Mutations in a minibinder against mitochondrial ribosomal protein S7

The target is mitochondrial ribosomal protein S7 from Sinocyclocheilus grahami.

Target sequence: MKRKQVEKYHRSPAAKRLEIECNPYTIFQQALENCKPIIGLASVQKGGKSYQVPVPLTDNRRRFLAMKWLITECRDNKHRRTHMYEKLSQELLAAFANEGNVVKRKHDLHKMAEANRAYAHYRWW

Starting binder sequence: MNTFKKIMDVLVEFAELIKGSDDAKEYIKLVEELLDDFEEVVKDDDGSDEDKKDWEEIKDKFKKAKKKVKKLLKS

The two are predicted to dock like this:
């Protein structure tokens, strides 16, 4: 193999790995599919209290949430040595493996929706 | 390089798909902010001389995508 990218691996190893994968567009599409939630939460006011009510999601809303989470997660630079394009590549590769911060966020949302299913009848729409 | 270009196409295509919905305005703003952040990273990262031309092409792609996204906000 003539692909020796030692310098690029030191600066952007996940971004480099994503570029050398056989089908990076398919990786992005599968990662996005793994991040899409099925059910969400809506805030409903009842009796002066606010409840998080589980609601079904449309296909467009599911895509929106997955893309939003990927964008916001890669913009969250908690370590100044982590560049945004490396962070995006890390999140995409992790999500492709059905792991990572965005997939965890999806699972946490589903757990909260399950915990709140008793409130589902407060949804009037 | 080509991966980021394809990701940009997907982001812009989705903006067209949801145009007119309440989510579209929030999504387009997030994409615009992402594009601005990427542009700043490219400006600050001049570490690899072999990547300078590739990053200039990516920067140009980001600039064109930002124009397309801003045009969608006006509709």
């Amino acid at each position: 193999m003539k692909r020796k990218q030692v310098e690029k691996y030191h600066r952007s190893p996940a971004a480099k790995r994503l570029e050398i994968e056989c089908n990076p567009y398919t990786i992005f599409q599968q990662a996005l599919e793994n991040c899409k939630p099925i059910i969400g939460l809506a805030s409903v006011q009842k009796g002066g209290k606010s409840y998080q009510v589980p609601v079904p999601l449309t296909d467009n809303r599911r895509r929106f949430l997955a893309m939003k989470w990927l964008i916001t997660e890669c913009r969250d630079n908690k370590h100044r040595r982590t560049h945004m394009y490396e962070k995006l590549s890390q999140e995409l590769l992790a999500a492709f493996a059905n792991e990572g911060n965005v997939v965890k966020r999806k699972h946490d949302l589903h757990k909260m929706a399950e915990a709140n299913r008793a409130y589902a009848h407060y949804r009037w729409w | 390089m080509n991966t980021f270009k394809k990701i940009m196409d997907v982001l812009v295509e989705f903006a067209e798909l949801i145009k007119g919905s309440d989510d579209a305005k929030e999504y387009i703003k997030l994409v615009e902010e992402l594009l601005d952040d990427f542009e700043e990273v490219v400006k600050d990262d001049d570490g690899s001389d072999e990547d300078k031309k590739d990053w200039e092409e990516i920067k140009d792609k980001f600039k064109k995508a930002k124009k397309k996204v801003k045009k969608l906000l006006k509709s």

All structures and binding effects described here are computed predictions, and none has been measured in a laboratory.

F14M+D37S+D45N is predicted to destabilize the complex relative to the starting binder, which remains the working design. Binder Phe14 lies against target Arg63, Phe64 and Met67, binder Asp37 forms a salt bridge with target Arg75, and binder Asp45 has no lasting contact. The mutant cannot be placed reliably on the target, but losing the aromatic ring or the charge pair could account for the result.

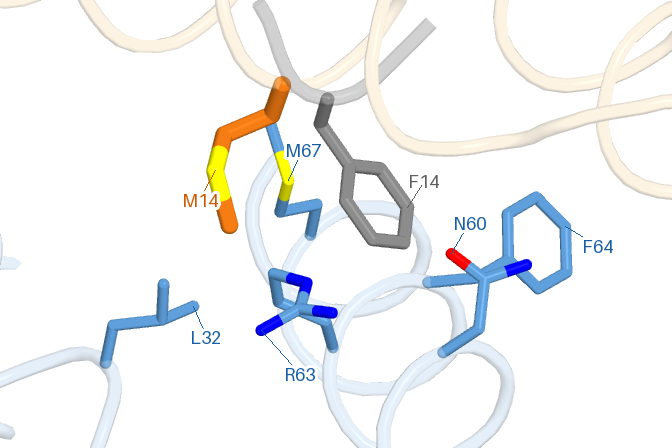
F14M is shown near target Arg63, Phe64 and Met67, with the old side chain gray, the new one orange and target residues blue. Throughout, dashed lines are the polar contacts of just the one model drawn; the text counts only contacts that most of the models share.

F4V+E26N+W55Y is also predicted to destabilize the complex. Valine shrinks the side chain that meets target Tyr85, and asparagine removes the charge that pairs binder Glu26 with target Lys68. Binder Trp55, in the third helix, does not consistently reach the target. The new binding geometry is uncertain, so these are only candidate causes.

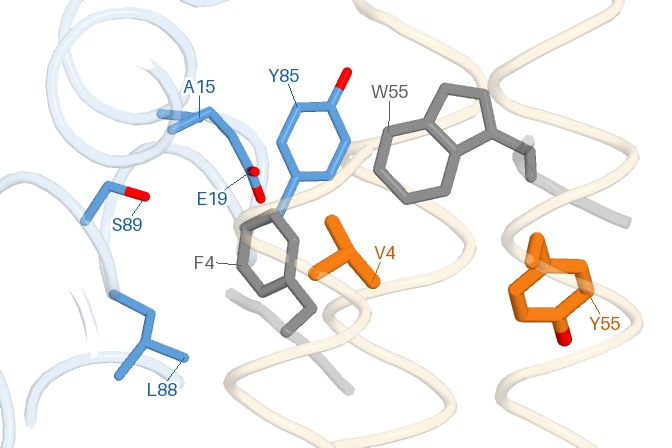
F4V and W55Y are overlaid on the working design's pose, with target Tyr85, Leu88 and Ser89 drawn.

With M1D+L17F+D45L, the prediction is a less stable complex. In the working design, binder Met1 makes a backbone hydrogen bond to target Glu19, and binder Leu17 only grazes target Asn60 and Arg63. An aspartate near that glutamate might be repelled, though there is no dependable model of the mutant complex to check.

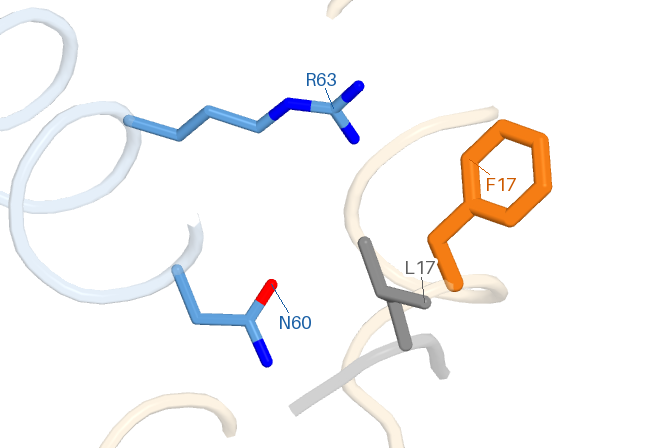
L17F is superimposed on the working design's pose beside target Asn60 and Arg63.

T3Y+E26L is predicted to destabilize the complex. Binder Thr3 sits against target Leu18 and Pro24, where tyrosine would need much more room. Leucine at binder position 26 could still cover target Phe64 but cannot form the salt bridge to Lys68. The mutant's placement is unresolved, and either change could be responsible.

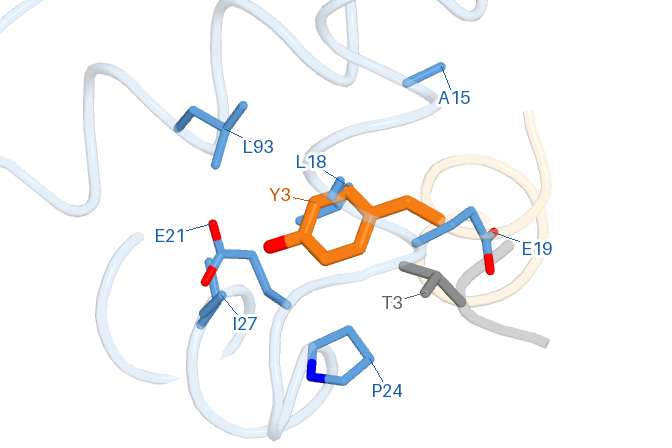
T3Y is laid onto the working design's pose near target Leu18, Glu19 and Pro24.

The design F4V+L11A is predicted to make the complex less stable. Both mutations trim hydrophobic side chains on the first helix. Binder Phe4 contacts target Tyr85, while binder Leu11 has no consistent partner on the target and may instead support the binder's fold. No trustworthy bound arrangement emerges to separate these effects.

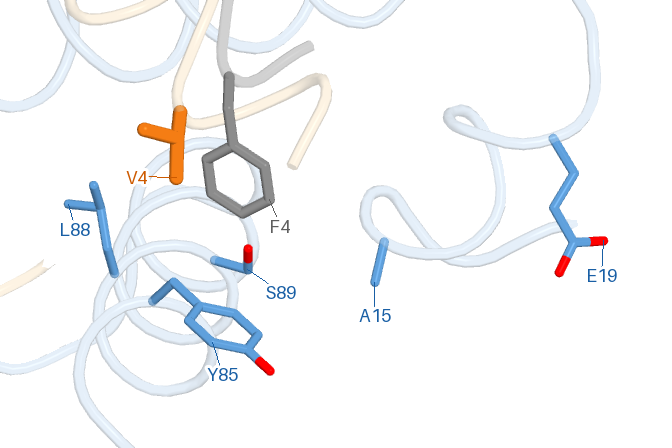
F4V is shown with target Tyr85, Leu88 and Ser89.

Y27N+E33I is predicted to destabilize the complex strongly. On the second helix, binder Tyr27 rests on target Phe64 and Met67, and binder Glu33 pairs with target Arg75. The new contacts cannot be assigned, but a small amide is probably a poor substitute for the ring, and isoleucine has no charge to offer the arginine.

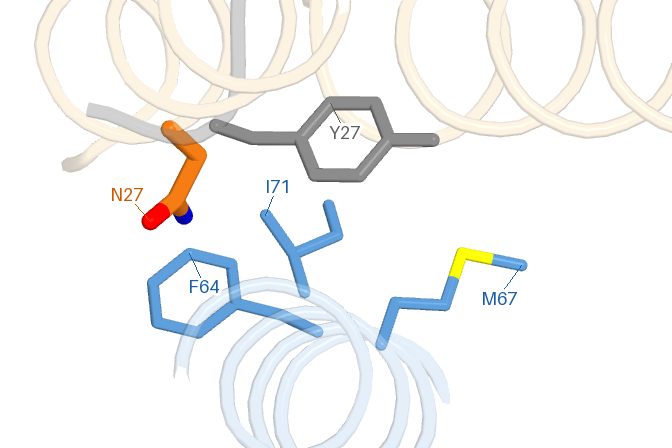
Y27N is overlaid on the working design's pose beside target Phe64, Met67 and Ile71.

For I18T+D23N+D45N, a large destabilization is predicted. Binder Ile18, in the loop after the first helix, touches target Asn60, while binder Asp23 lies against target Phe64 and forms a salt bridge with Arg61. Asparagine keeps roughly the shape of aspartate without its charge. That loss is a plausible cause, although the accompanying mutations and an uncertain pose leave it unproven.

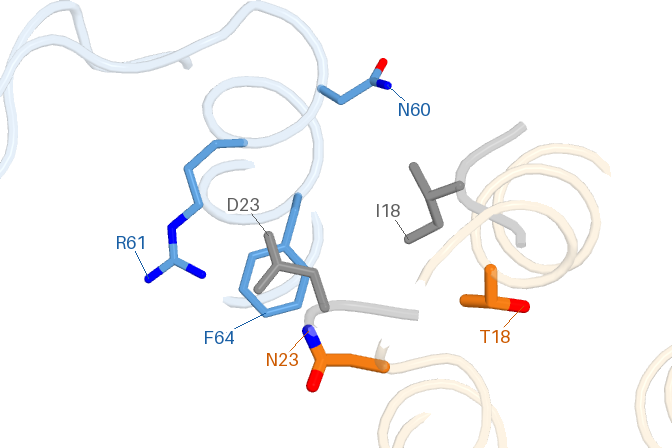
D23N and I18T are superimposed on the working design's pose near target Asn60, Arg61 and Phe64.

F4W+I18A+E33I is predicted to destabilize the complex greatly, so the starting binder is still the working design. Tryptophan brings a larger ring to the site beside target Tyr85, alanine shortens the side chain that meets target Asn60, and isoleucine removes a partner of target Arg75. Without a reliable bound structure, their contributions remain unknown.

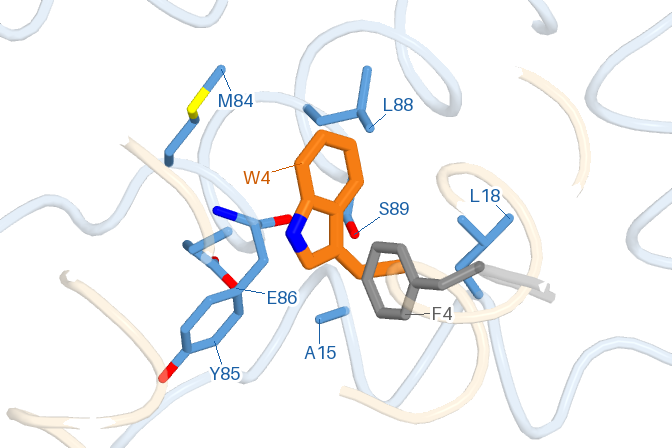
F4W is laid onto the working design's pose among target Leu18, Tyr85 and Leu88.

F4I+V10M is predicted to stabilize the complex strongly and becomes the working design. Where binder Phe4 met target Tyr85, Ile4 also reaches target Leu18 and Leu88. Binder Met10 keeps valine's partners, target Tyr25 and Phe28. Elsewhere, binder Lys6 gains target Pro24, binder Val41 gains target Met84, and binder Leu34 trades Met84 for Arg75. Isoleucine may fit this hydrophobic patch better than a flat ring, and flexible methionine may adapt well to its aromatic neighbours, but neither mutation is tested alone.

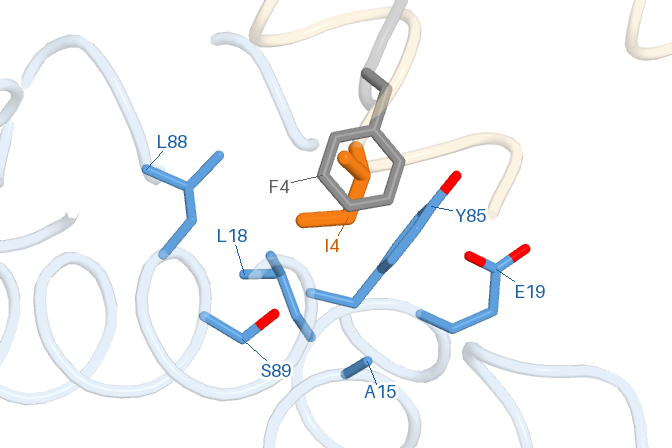
F4I is shown among target Leu18, Tyr85 and Leu88.

Adding L17N+D45Y is predicted to destabilize the complex, and the mutations are dropped. Binder Leu17 brushes target Asn60 and Arg63, and binder Asp45 now brushes target Lys8. Neither replacement holds a contact, and target Met84 switches from binder Val41 back to Leu34. These small changes do not clearly explain the result.

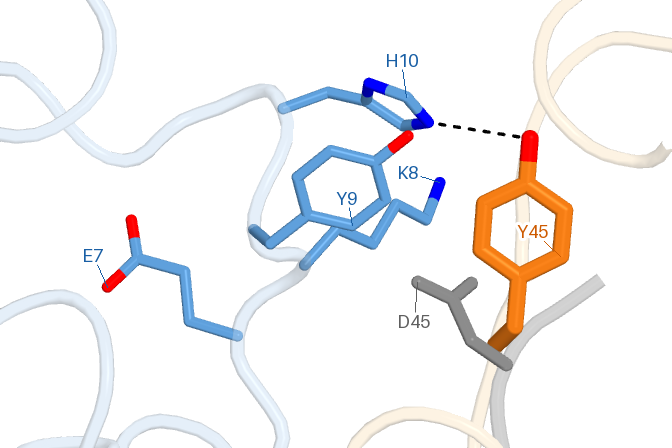
D45Y is shown with target Glu7, Lys8, Tyr9 and His10.

F14K+E40H gives a predicted loss of stability against the working design. Binder Lys14 keeps target Met67 and reaches Phe28, but gives up the ring's contacts with Arg63 and Phe64. Binder His40 gains a hydrogen bond to target Arg81 and the loop picks up contacts, while binder Thr3 loses a backbone hydrogen bond to target Glu19. A positive charge in a largely hydrophobic site near Arg63 may cost more than these gains return.

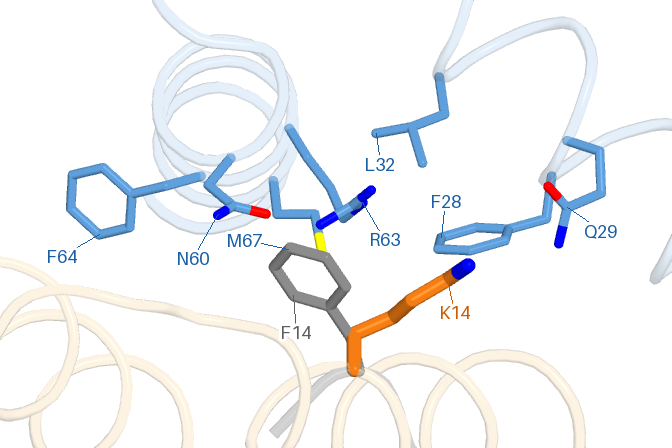
F14K is shown beside target Phe28, Arg63, Phe64 and Met67.

N2Y+D23W is predicted to destabilize the complex severely. Binder Asn2 only skims target Glu19, whereas binder Asp23 contacts target Phe64 and pairs with Arg61. The mutant has no well-defined placement, but exchanging that small acid for a bulky neutral ring seems the likelier cause.

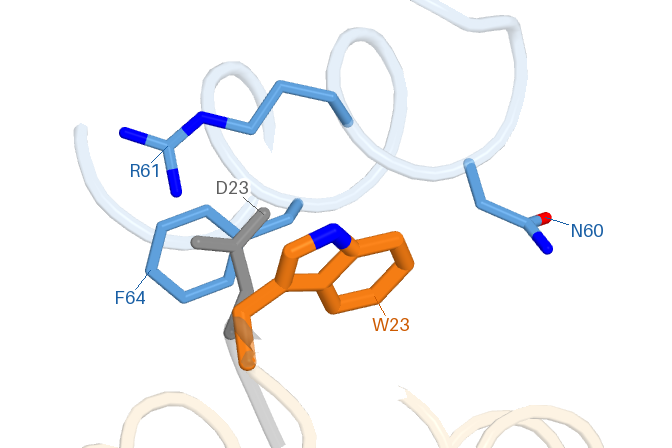
D23W is shown with target Asn60, Arg61 and Phe64.

L11F+L17F+K19E is predicted to stabilize the complex, and all three mutations join the working design. Binder Leu11 by now touches target Phe28 and Met67, and Phe11 extends that reach to Leu70, Ile71 and Leu88, suggesting that the ring fills spare hydrophobic space. Binder Phe17 and Glu19 both form backbone hydrogen bonds with target Asn60, where their predecessors made little or no contact. The binder also shifts. Its Leu30 gains target Thr72 and its Leu34 gains target Met84 and Leu88, while its Thr3 loses the hydrogen bond to target Glu19, its Ile4 leaves Leu88 and its Ile7 leaves Phe28. The benefit belongs to the combination, and L17F has also appeared in an unfavorable design.

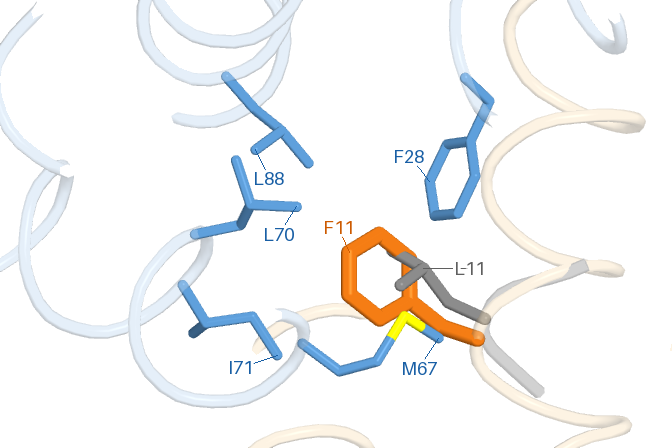
L11F is shown among target Phe28, Met67, Leu70, Ile71 and Leu88.

On this working design, I4V+F14E+D23L is predicted to destabilize the complex strongly. Binder Val4 still meets target Tyr85. Binder Glu14 forms a salt bridge with target Arg63 and a hydrogen bond with Gln29, but loses Phe64. Binder Leu23 stays against target Arg61 and Phe64 without the salt bridge, and binder Phe17 loses its hydrogen bond to target Asn60. The new polar contacts apparently do not make up for what is removed.

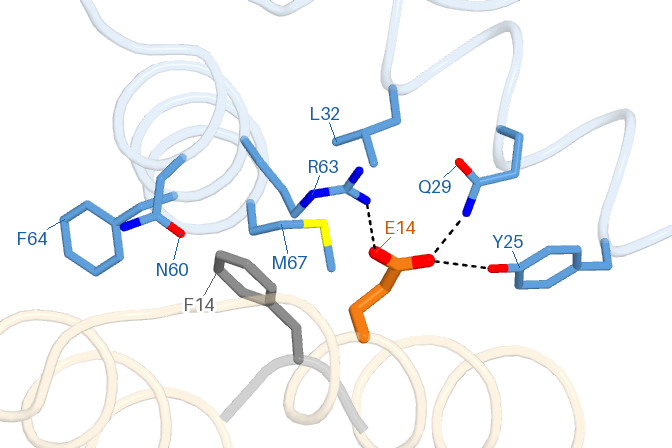
F14E is shown near target Gln29, Arg63, Phe64 and Met67.

T3F+F14E is predicted to destabilize the complex and is set aside. Binder Phe3 keeps threonine's contact with target Pro24 and adds Ile27, and the pose shifts with some added hydrophobic contact. Binder Glu14 again pairs with target Arg63 and retains Met67 while losing Phe64. This suggests that covering the hydrophobic surface here matters more than matching the nearby charge.

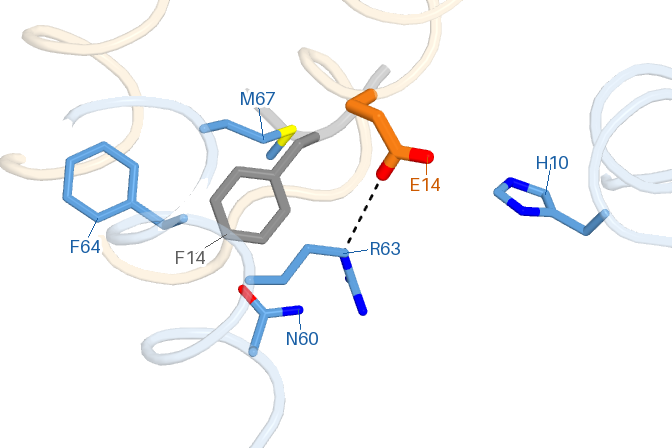
F14E is shown with target Asn60, Arg63, Phe64 and Met67.

For D23Y+F38M, the prediction is a much less stable complex, leaving the working design unchanged. Binder Tyr23 spreads over target Asn60, Arg61 and Phe64 but cannot form aspartate's salt bridge. Binder Met38 keeps phenylalanine's partners, target Met84, Tyr85 and Leu88. Between them, binder Leu30 loses target Ile71 and Thr72, and binder Leu34 loses target Leu88, so the second helix may sit less snugly.

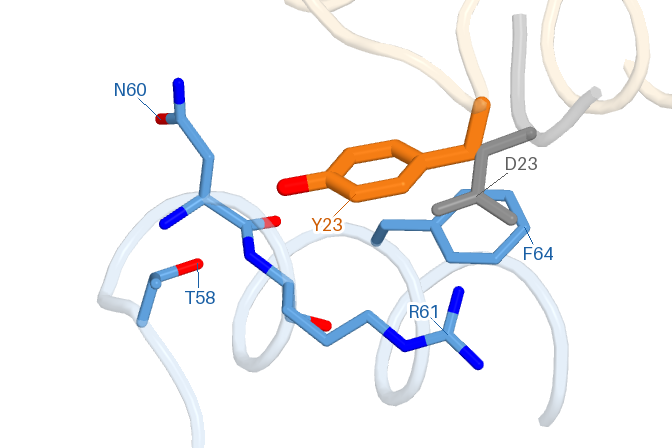
D23Y is shown beside target Thr58, Asn60, Arg61 and Phe64.

The best design overall carries F4I+V10M+L11F+L17F+K19E and is predicted to form a far more stable complex than the starting binder, with a confidently modelled interface.

Final binder sequence: MNTIKKIMDMFVEFAEFIEGSDDAKEYIKLVEELLDDFEEVVKDDDGSDEDKKDWEEIKDKFKKAKKKVKKLLKS

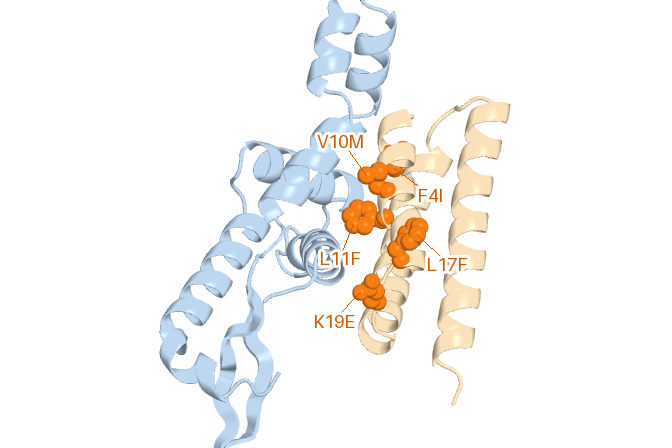
The whole final complex is shown with the target pale blue, the binder pale orange and the side chains changed from the start as orange spheres.

Against this target, the predictions favor a hydrophobic face built from the binder's first two helices and bordered by acids. On the first helix, they favor isoleucine at position 4 beside target Tyr85, methionine at 10 against target Tyr25 and Phe28, and phenylalanine at 11 among target Phe28, Met67, Leu70, Ile71 and Leu88. Binder Phe14 and Tyr27 supply aromatic cover for target Phe64 and Met67, and binder Leu30, Leu34 and Phe38 continue the nonpolar surface over target Ile71, Met84, Tyr85 and Leu88. At the edges, the favored design has backbone hydrogen bonds from positions 17 and 19 to target Asn60, and it pairs binder Asp23 with target Arg61, Glu26 with Lys68, and Glu33 and Asp37 with Arg75.

The predictions argue most strongly against replacing binder Asp23, since every design that does so is computed to be far less stable. They also disfavor neutralizing the other salt-bridging acids, exchanging Phe14 for methionine or a charged residue, and shrinking Tyr27 to asparagine. Because every design combines mutations, these preferences for individual positions remain inferences.